Student: The target is ribosome-binding factor A from an Acidobacteriota bacterium: MVQFRRERLGDQLRVEIADLIQQAVRDPRVGFVTVTEVRMSPDLKHARVYVSILGDEEQTAESFAALQGSRGFLKSQIGHRLKLRYVPQLRFVLDETLDKSARIESLLKETYGEK

The starting minibinder is: QEKRRIKRVIKLQIKDLFALYYRLLENGIDKSEAIRIIADYFERLVRQVLKGRMSDEQIEKLIKEFVENLKENNPEGIEEFAEEFLKLILKILQ

Here is the predicted structure of the unmutated complex.
């Protein structure tokens, strides 16, 4: 019961946060950000928001900093959209899935298949 | 598994690119400029995933196909493009 509720809220938050970031991401300085997952704490008071950012190191850092500065705005909008009595605190975390996978495949190719 | 998460992340990124395209149009950005912006982001995605495993000619072809799907405004075409792109990615990453 509680586990379903936690997972369901995380899935809802992912969709809503993704949409809000899209609305705020008109400015090229923010860049392109995708929300890949939201993991809720057991007590539903905190949300880890995993994001993938398309950019070089400098662009990624700038986008990430802009997201961190937007937490208050995002929290307010989430409370309004989902009509939550308690809105979880947001913590952004970079999702490195694609970077790790490309590096691993490259290493395997170097070891396994090079002439 | 990890390949499953890679597929999910890429699929979400492609959907977000289309969503951003529509938002740019809704906010008054010229269609050709919106397409240019989205195509630039799509190229970054392709290069992030394929890091030198795909020729510039192949990348240009993928971008052209992506742009045609943007112009068509077809949700089913978007899903089909995403699935074909994912199949290509997995084939190249083997």
């Amino acid at each position: 019961m509680v586990q379903f509720r936690r997972e369901r809220l995380g899935d809802q938050l992912r969709v809503e946060i993704a949409d809000l970031i899209q609305q705020a991401v008109r400015d090229p300085r923010v860049g392109f950000v995708t929300v890949t997952e939201v993991r809720m704490s057991p007590d539903l008071k905190h949300a880890r928001v995993y994001v993938s950012i398309l950019g070089d190191e400098e662009q990624t850092a700038e986008s990430f900093a802009a997201l961190q500065g937007s937490r208050g705005f995002l929290k307010s909008q989430i409370g309004h959209r989902l009509k939550l009595r308690y809105v979880p605190q947001l913590r952004f975390v970079l999702d490195e899935t694609l970077d790790k996978s490309a590096r691993i495949e490259s290493l395997l190719k170097e070891t396994y298949g090079e002439k | 598994q990890e390949k499953r998460r890679i597929k999910r992340v890429i699929k979400l990124q492609i959907k977000d690119l289309f969503a951003l395209y529509y938002r740019l149009l809704e906010n008054g950005i010229d269609k050709s400029e919106a397409i240019r912006i989205i195509a630039d982001y799509f190229e970054r995605l392709v290069r992030q995933v394929l890091k030198g495993r795909m020729s510039d000619e192949q990348i240009e072809k993928l971008i052209k196909e992506f742009v045609e799907n943007l112009k068509e405004n077809n949700p089913e075409g978007i899903e089909e493009f995403a699935e074909e792109f994912l199949k290509l990615i997995l084939k190249i990453l083997q």

Tutor: Every structure and outcome here is a computed prediction of binding, with nothing measured in the lab.

Student: The first step makes I10Q, Q48Y and V49F. Binder Ile10 and Gln48 rest on target Leu98, Val49 grazes it, and Gln48 hydrogen-bonds to target Asp99. What happens?

Tutor: The variant ranks far lower, with no reliable placement on the target. A polar group and two bulky rings may disrupt the fit around Leu98.

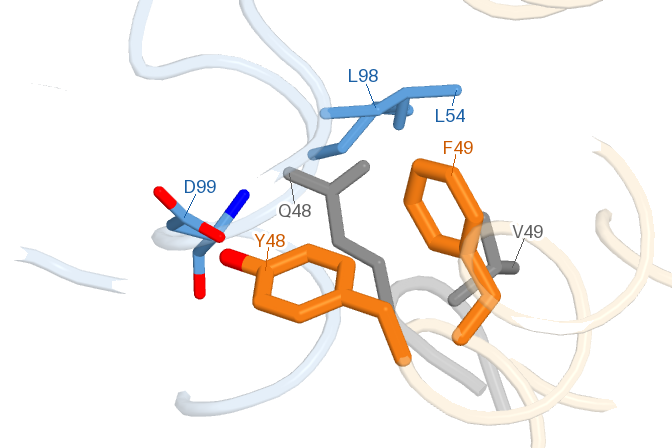
Q48Y and V49F overlaid on the starting pose near target Leu98 and Asp99, with old side chains gray, new ones orange and target residues blue. The close-ups each come from a single predicted structure, whose polar contacts are dashed; a bond that most other predictions lack is treated as absent in the text.

Student: What about A19R, R44Q, R53E and K64E? Ala19 brushes target Gln22, Arg44 brushes Leu54, Gly55 and Gln59, Arg53 lies against Glu105, and Lys64 has no lasting contact.

Tutor: This ranks higher and becomes the current lead. Arg19 and Gln44 make only glancing contacts, and neither glutamate holds any, so contacts don't explain the gain.

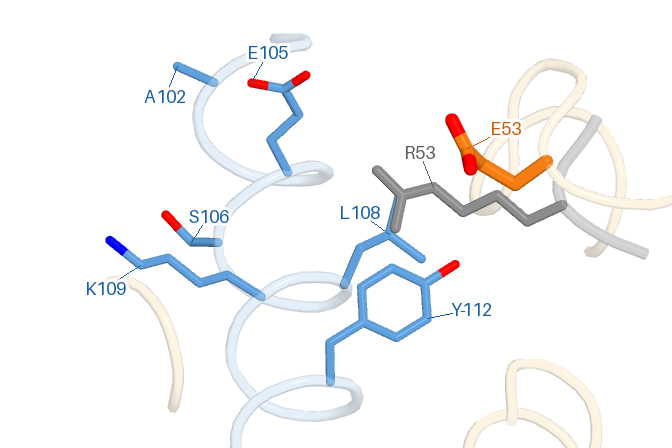
R53E, with target Glu105, Ser106 and Lys109.

Student: Next come L17F, R19M and K51W. Leu17 sits on target Phe32, while Arg19 skims Gln22 and Lys51 skims Asp99 and Ser101.

Tutor: That falls far below the current lead. Phe17 adds target Leu54, Met19 still skims Gln22, and Trp51 finds no partner. The rings may be too bulky, but the cause is unclear.

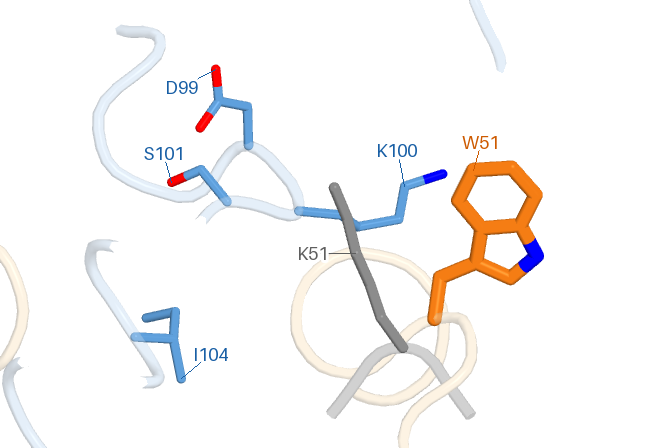
K51W, with target Asp99 and Ser101.

Student: And I6F, I10L and Q13M, in the first helix? Ile6 now touches target Thr97, Arg103 and Leu107, Ile10 touches Leu98, and Gln13 lies on Thr34 and hydrogen-bonds to Ser52.

Tutor: It ranks higher, and all three carry forward. Phe6 meets target Leu98 and Ser101, Leu10 keeps Leu98, and Met13 spans Phe32, Thr34, Ser52, Leu54 and Leu98. Flexible, nonpolar methionine plausibly suits this largely hydrophobic patch, though its share of the gain isn't isolated.

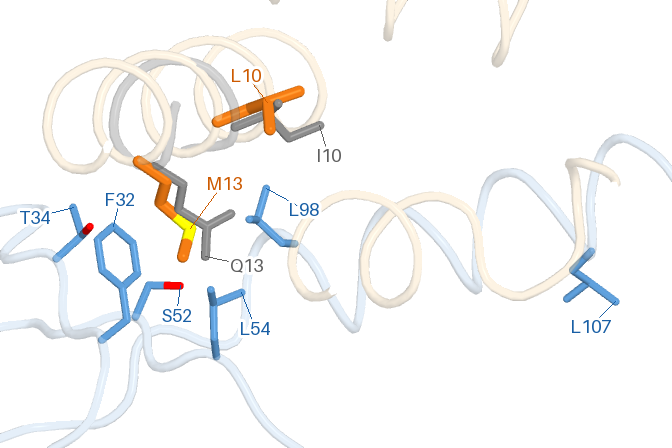
Q13M and I10L, with target Phe32, Thr34, Ser52, Leu54 and Leu98.

Student: Then D16Q, R23K, L45M and E53T. Asp16 lies on target Phe32 and Thr34, hydrogen-bonding to Thr34 and, through a backbone bond, Gln22. Arg23 pairs with target Asp19 and bonds to Gln22, Leu45 covers Leu54, and Glu53 now bonds to Ser106.

Tutor: The result ranks far lower. Met45 stays on target Leu54, but Gln16 keeps only Phe32, and Lys23 and Thr53 lose their partners. The missing polar bonds are likely contributors.

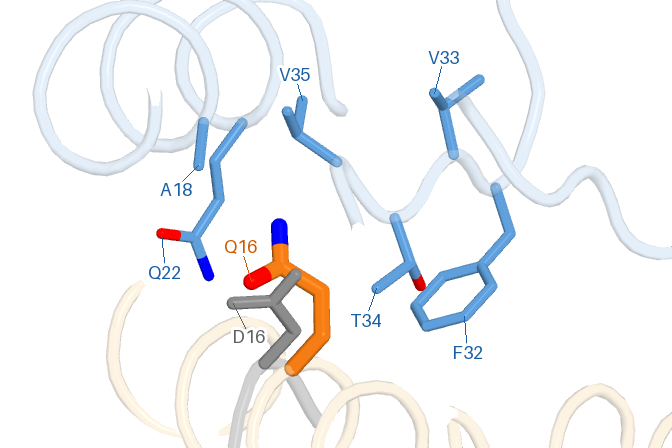
D16Q, with target Gln22, Phe32 and Thr34.

Student: How do Q44W and L93W fare? Gln44 grazes target Leu54, and Leu93 has a backbone hydrogen bond with Lys109.

Tutor: They rank lower. Trp44 leans on target Gly55 and Trp93 on Glu105, without the Lys109 bond. Neither partner offers much hydrophobic surface, which may leave the rings poorly buried.

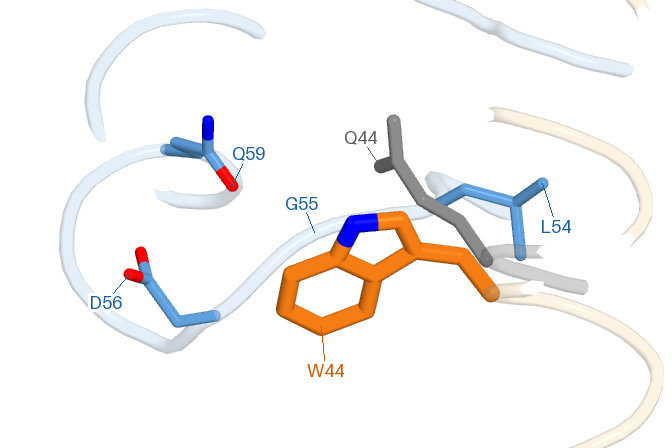
Q44W, with target Leu54 and Gly55.

Student: R5K and D16E both preserve charge. Arg5 forms salt bridges with target Glu37 and Asp95 and bonds to Thr97, near Arg39. Asp16 has its Gln22, Phe32 and Thr34 contacts.

Tutor: The pair ranks far lower. Lys5 loses both bridges and the hydrogen bond while staying near positive Arg39. Glu16 bonds to target Gln22 but no longer to Thr34. Geometry seems to matter: arginine's forked tip can engage several partners, and glutamate may be too long.

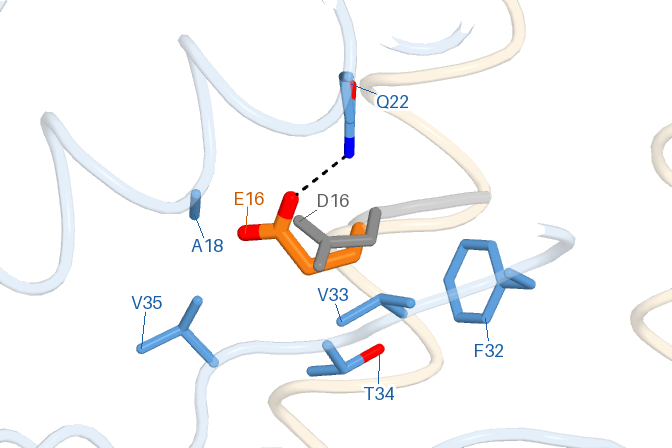
D16E, with target Gln22, Phe32 and Thr34.

Student: What of Q1S and R23V? Gln1 is free of the target, and Arg23 engages target Asp19 and Gln22.

Tutor: This one ranks higher and takes over as the current lead. Ser1 stays free, while Val23 nestles against target Gln22 and Gln23. Elsewhere, binder Phe6 gains Thr97 and Lys51 bonds to the Asp99 backbone. The salt bridge appears dispensable, perhaps because compact packing replaces it.

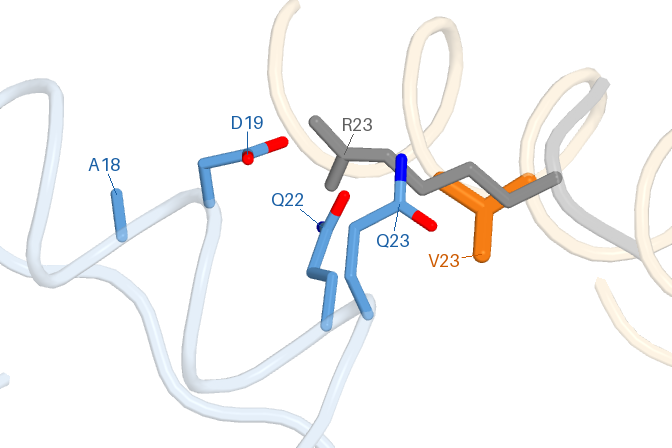
R23V, with target Asp19, Gln22 and Gln23.

Student: Now R8L, L17N and L20M. Arg8 bonds to the backbone of target Thr36, close to positive Arg14. Leu17 and Leu20 lie on Phe32, with Leu20 also on Gln22.

Tutor: The design drops far lower. Leu8 loses contact, while Asn17 and Met20 keep their neighbours. The backbone bond may outweigh any repulsion from Arg14, and polar asparagine probably suits Phe32 poorly.

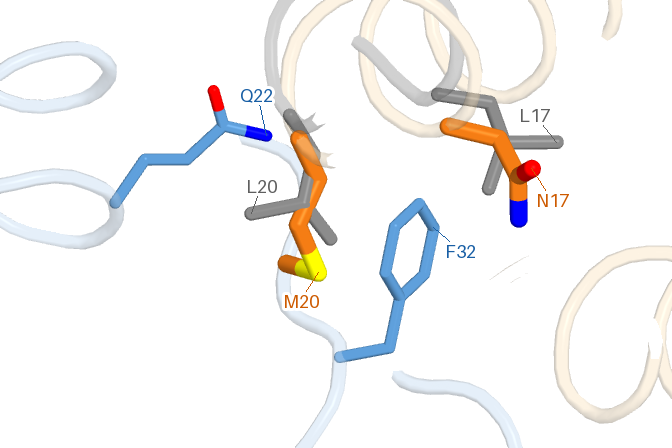
L20M and L17N, with target Gln22 and Phe32.

Student: And L10N, E26F and K51G? Leu10 presses on target Leu98, Glu26 brushes Gln23, and Lys51 bonds to the Asp99 backbone.

Tutor: They rank far lower, leaving no trustworthy bound arrangement. Both polar substitutions at binder position 10 accompany this result, suggesting Leu98 needs a hydrophobic partner, though neither comes alone.

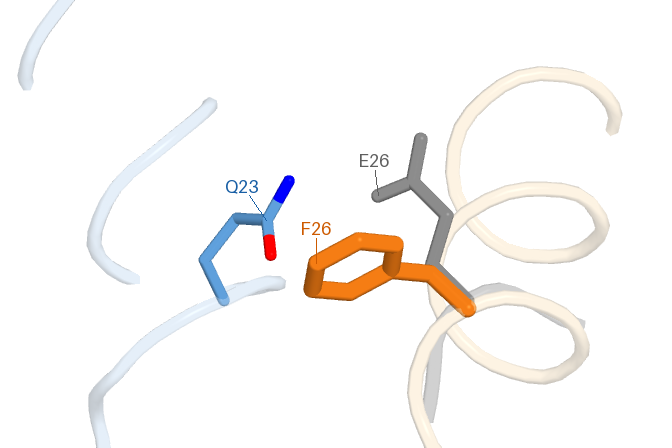
E26F overlaid on the earlier pose, with target Gln23.

Student: Consider F6L, Q48M and Q94L. Phe6 covers target Thr97 and Leu98, Gln48 bonds to Asp99, and Gln94 has no stable contact.

Tutor: These rank lower. Leu6 keeps only Thr97, Met48 trades its bond for packing on Leu54 and Leu98, and Leu94 stays free. Binder Glu2 also loses a salt bridge to target Arg103, and Lys51 its bond. The new packing apparently cannot cover these losses.

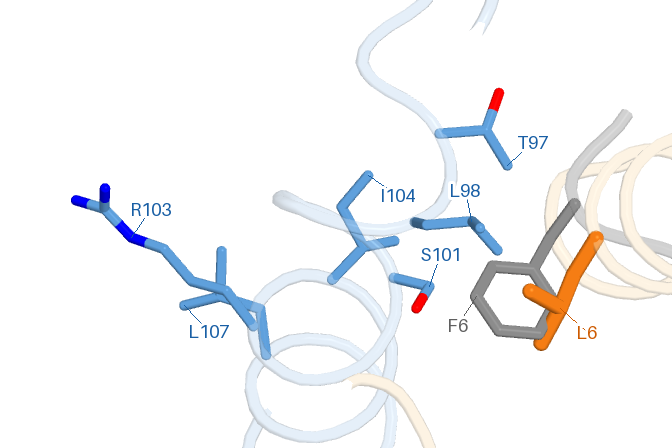
F6L, with target Thr97 and Leu98.

Student: What about R19F, V23A, Y41F and Q94I? Arg19 skims target Gln22, Val23 touches Gln22 and Gln23, Tyr41 rests on Phe32 and Leu54, and Gln94 is free.

Tutor: That set ranks far lower. Phe41 keeps both partners and Ile94 grazes target Leu108, but Phe19 and Ala23 lose Gln22, and binder Lys51 loses its bond. Thinner coverage of Gln22 may contribute.

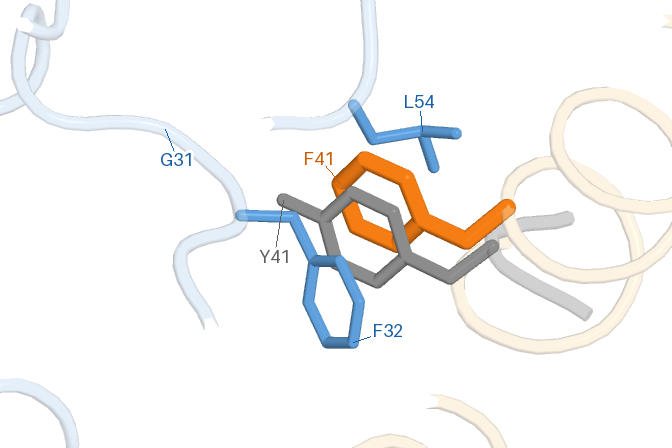
Y41F, with target Phe32 and Leu54.

Student: Suppose Y41F comes with just E26R. Tyr41 sits on target Phe32 and Leu54, and Glu26 brushes Gln23.

Tutor: It ranks lower. Phe41 adds target Gly31, Arg26 holds no contact, and binder Lys51 again lets go. The tyrosine hydroxyl may help, but the contacts don't show how.

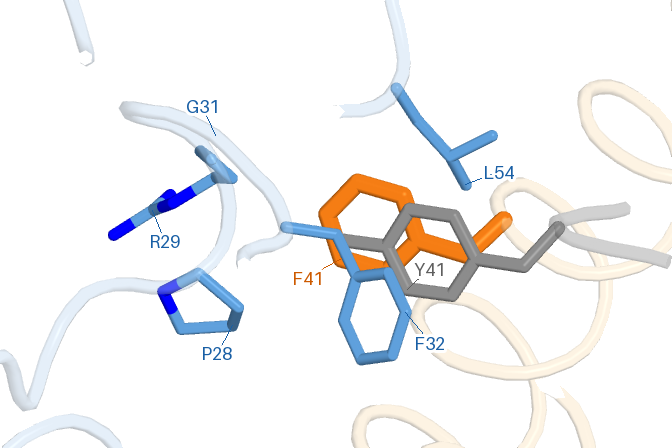
Y41F, with target Gly31, Phe32 and Leu54.

Student: Next, K3L and D16G. Lys3 grazes target Leu107, and Asp16 engages Gln22, Phe32 and Thr34.

Tutor: The ranking is lower. Leu3 reaches target Leu108, but Gly16 keeps only the backbone bond to Gln22. All three replacements for Asp16 lose the Thr34 bond, hinting that it matters. Glycine also tends to weaken helices.

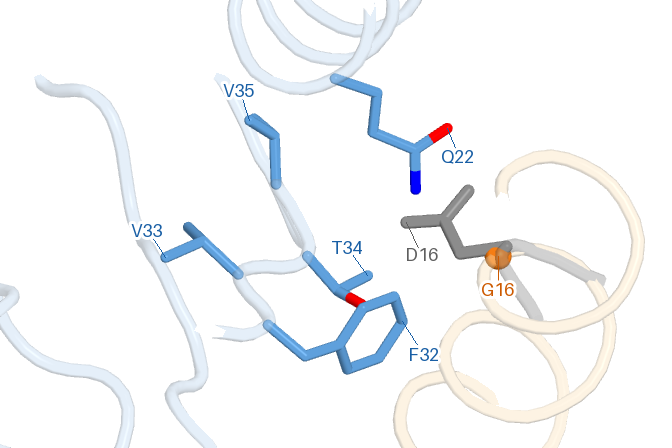
D16G, with target Gln22, Phe32 and Thr34.

Student: And R8I, Q48L and K51R? Arg8 bonds to the backbone of target Thr36, Gln48 to Asp99, and Lys51 to the Asp99 backbone.

Tutor: This ranks below the current lead. All three bonds disappear, with Leu48 only skimming target Leu54, Leu98 and Asp99. Isoleucine and leucine side chains cannot hydrogen-bond, which probably contributes.

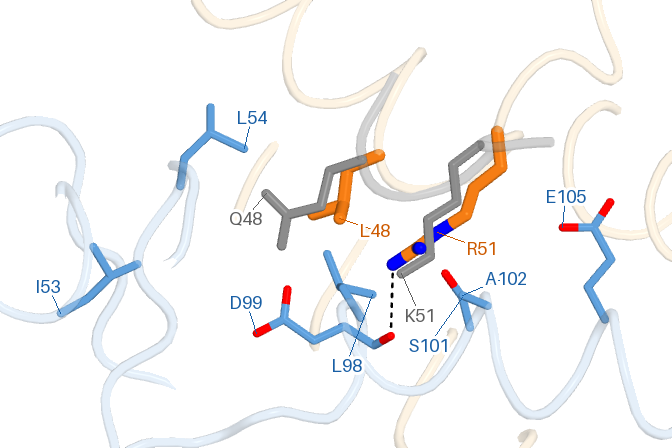
Q48L and K51R, with target Leu54, Leu98 and Asp99.

Student: How about V9S and Q48Y? Val9 packs against target Thr36, Thr97 and Leu98, and Gln48 bonds to Asp99.

Tutor: They rank far lower. Tyr48 retains that bond and touches Leu98, whereas Ser9 barely reaches target Thr36, Asp95 and Thr97. Lost valine packing is a likely cause, although tyrosine's bulk could also hurt.

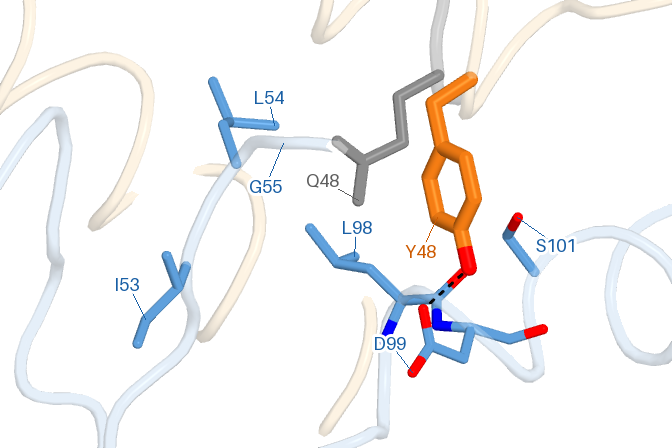
Q48Y, with target Leu98 and Asp99.

Student: Which design is best overall?

Tutor: The one from the eighth step, which ranks far higher than the start and has a confidently predicted interface. It carries Q1S, I6F, I10L, Q13M, A19R, R23V, R44Q, R53E and K64E: SEKRRFKRVLKLMIKDLFRLYYVLLENGIDKSEAIRIIADYFEQLVRQVLKGEMSDEQIEKLIEEFVENLKENNPEGIEEFAEEFLKLILKILQ

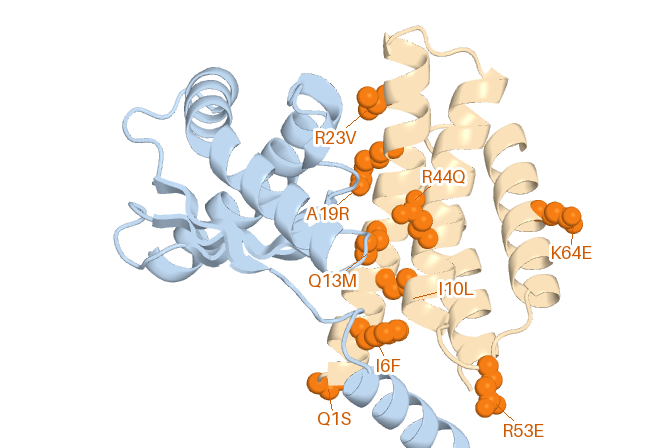
The final complex, with the target pale blue, the binder pale orange and side chains changed from the start as orange spheres.

Student: So what does this target want from a binder?

Tutor: The predictions favor a hydrophobic face on the first helix. Binder Phe6, Val9 and Leu10 surround target Leu98, Leu12 meets Thr36, and Met13 bridges Leu98, Leu54 and Phe32. Binder Leu17 and Leu20 cover Phe32, and compact Val23 meets target Gln22 and Gln23. From the second helix, Tyr41 and Leu45 cover target Leu54, and Val49 adds to Leu98.

Around that face, they favor specific polar side chains: binder Arg5 for target Glu37 and Asp95, Arg8 for the Thr36 backbone, Asp16 for Thr34, and Gln48 and Lys51 for Asp99. They disfavor polar residues at binder positions 9, 10 and 17, tryptophans at the rim, and even similar-looking replacements for Arg5 or Asp16. Since substitutions always come in groups, each single-position preference remains an inference.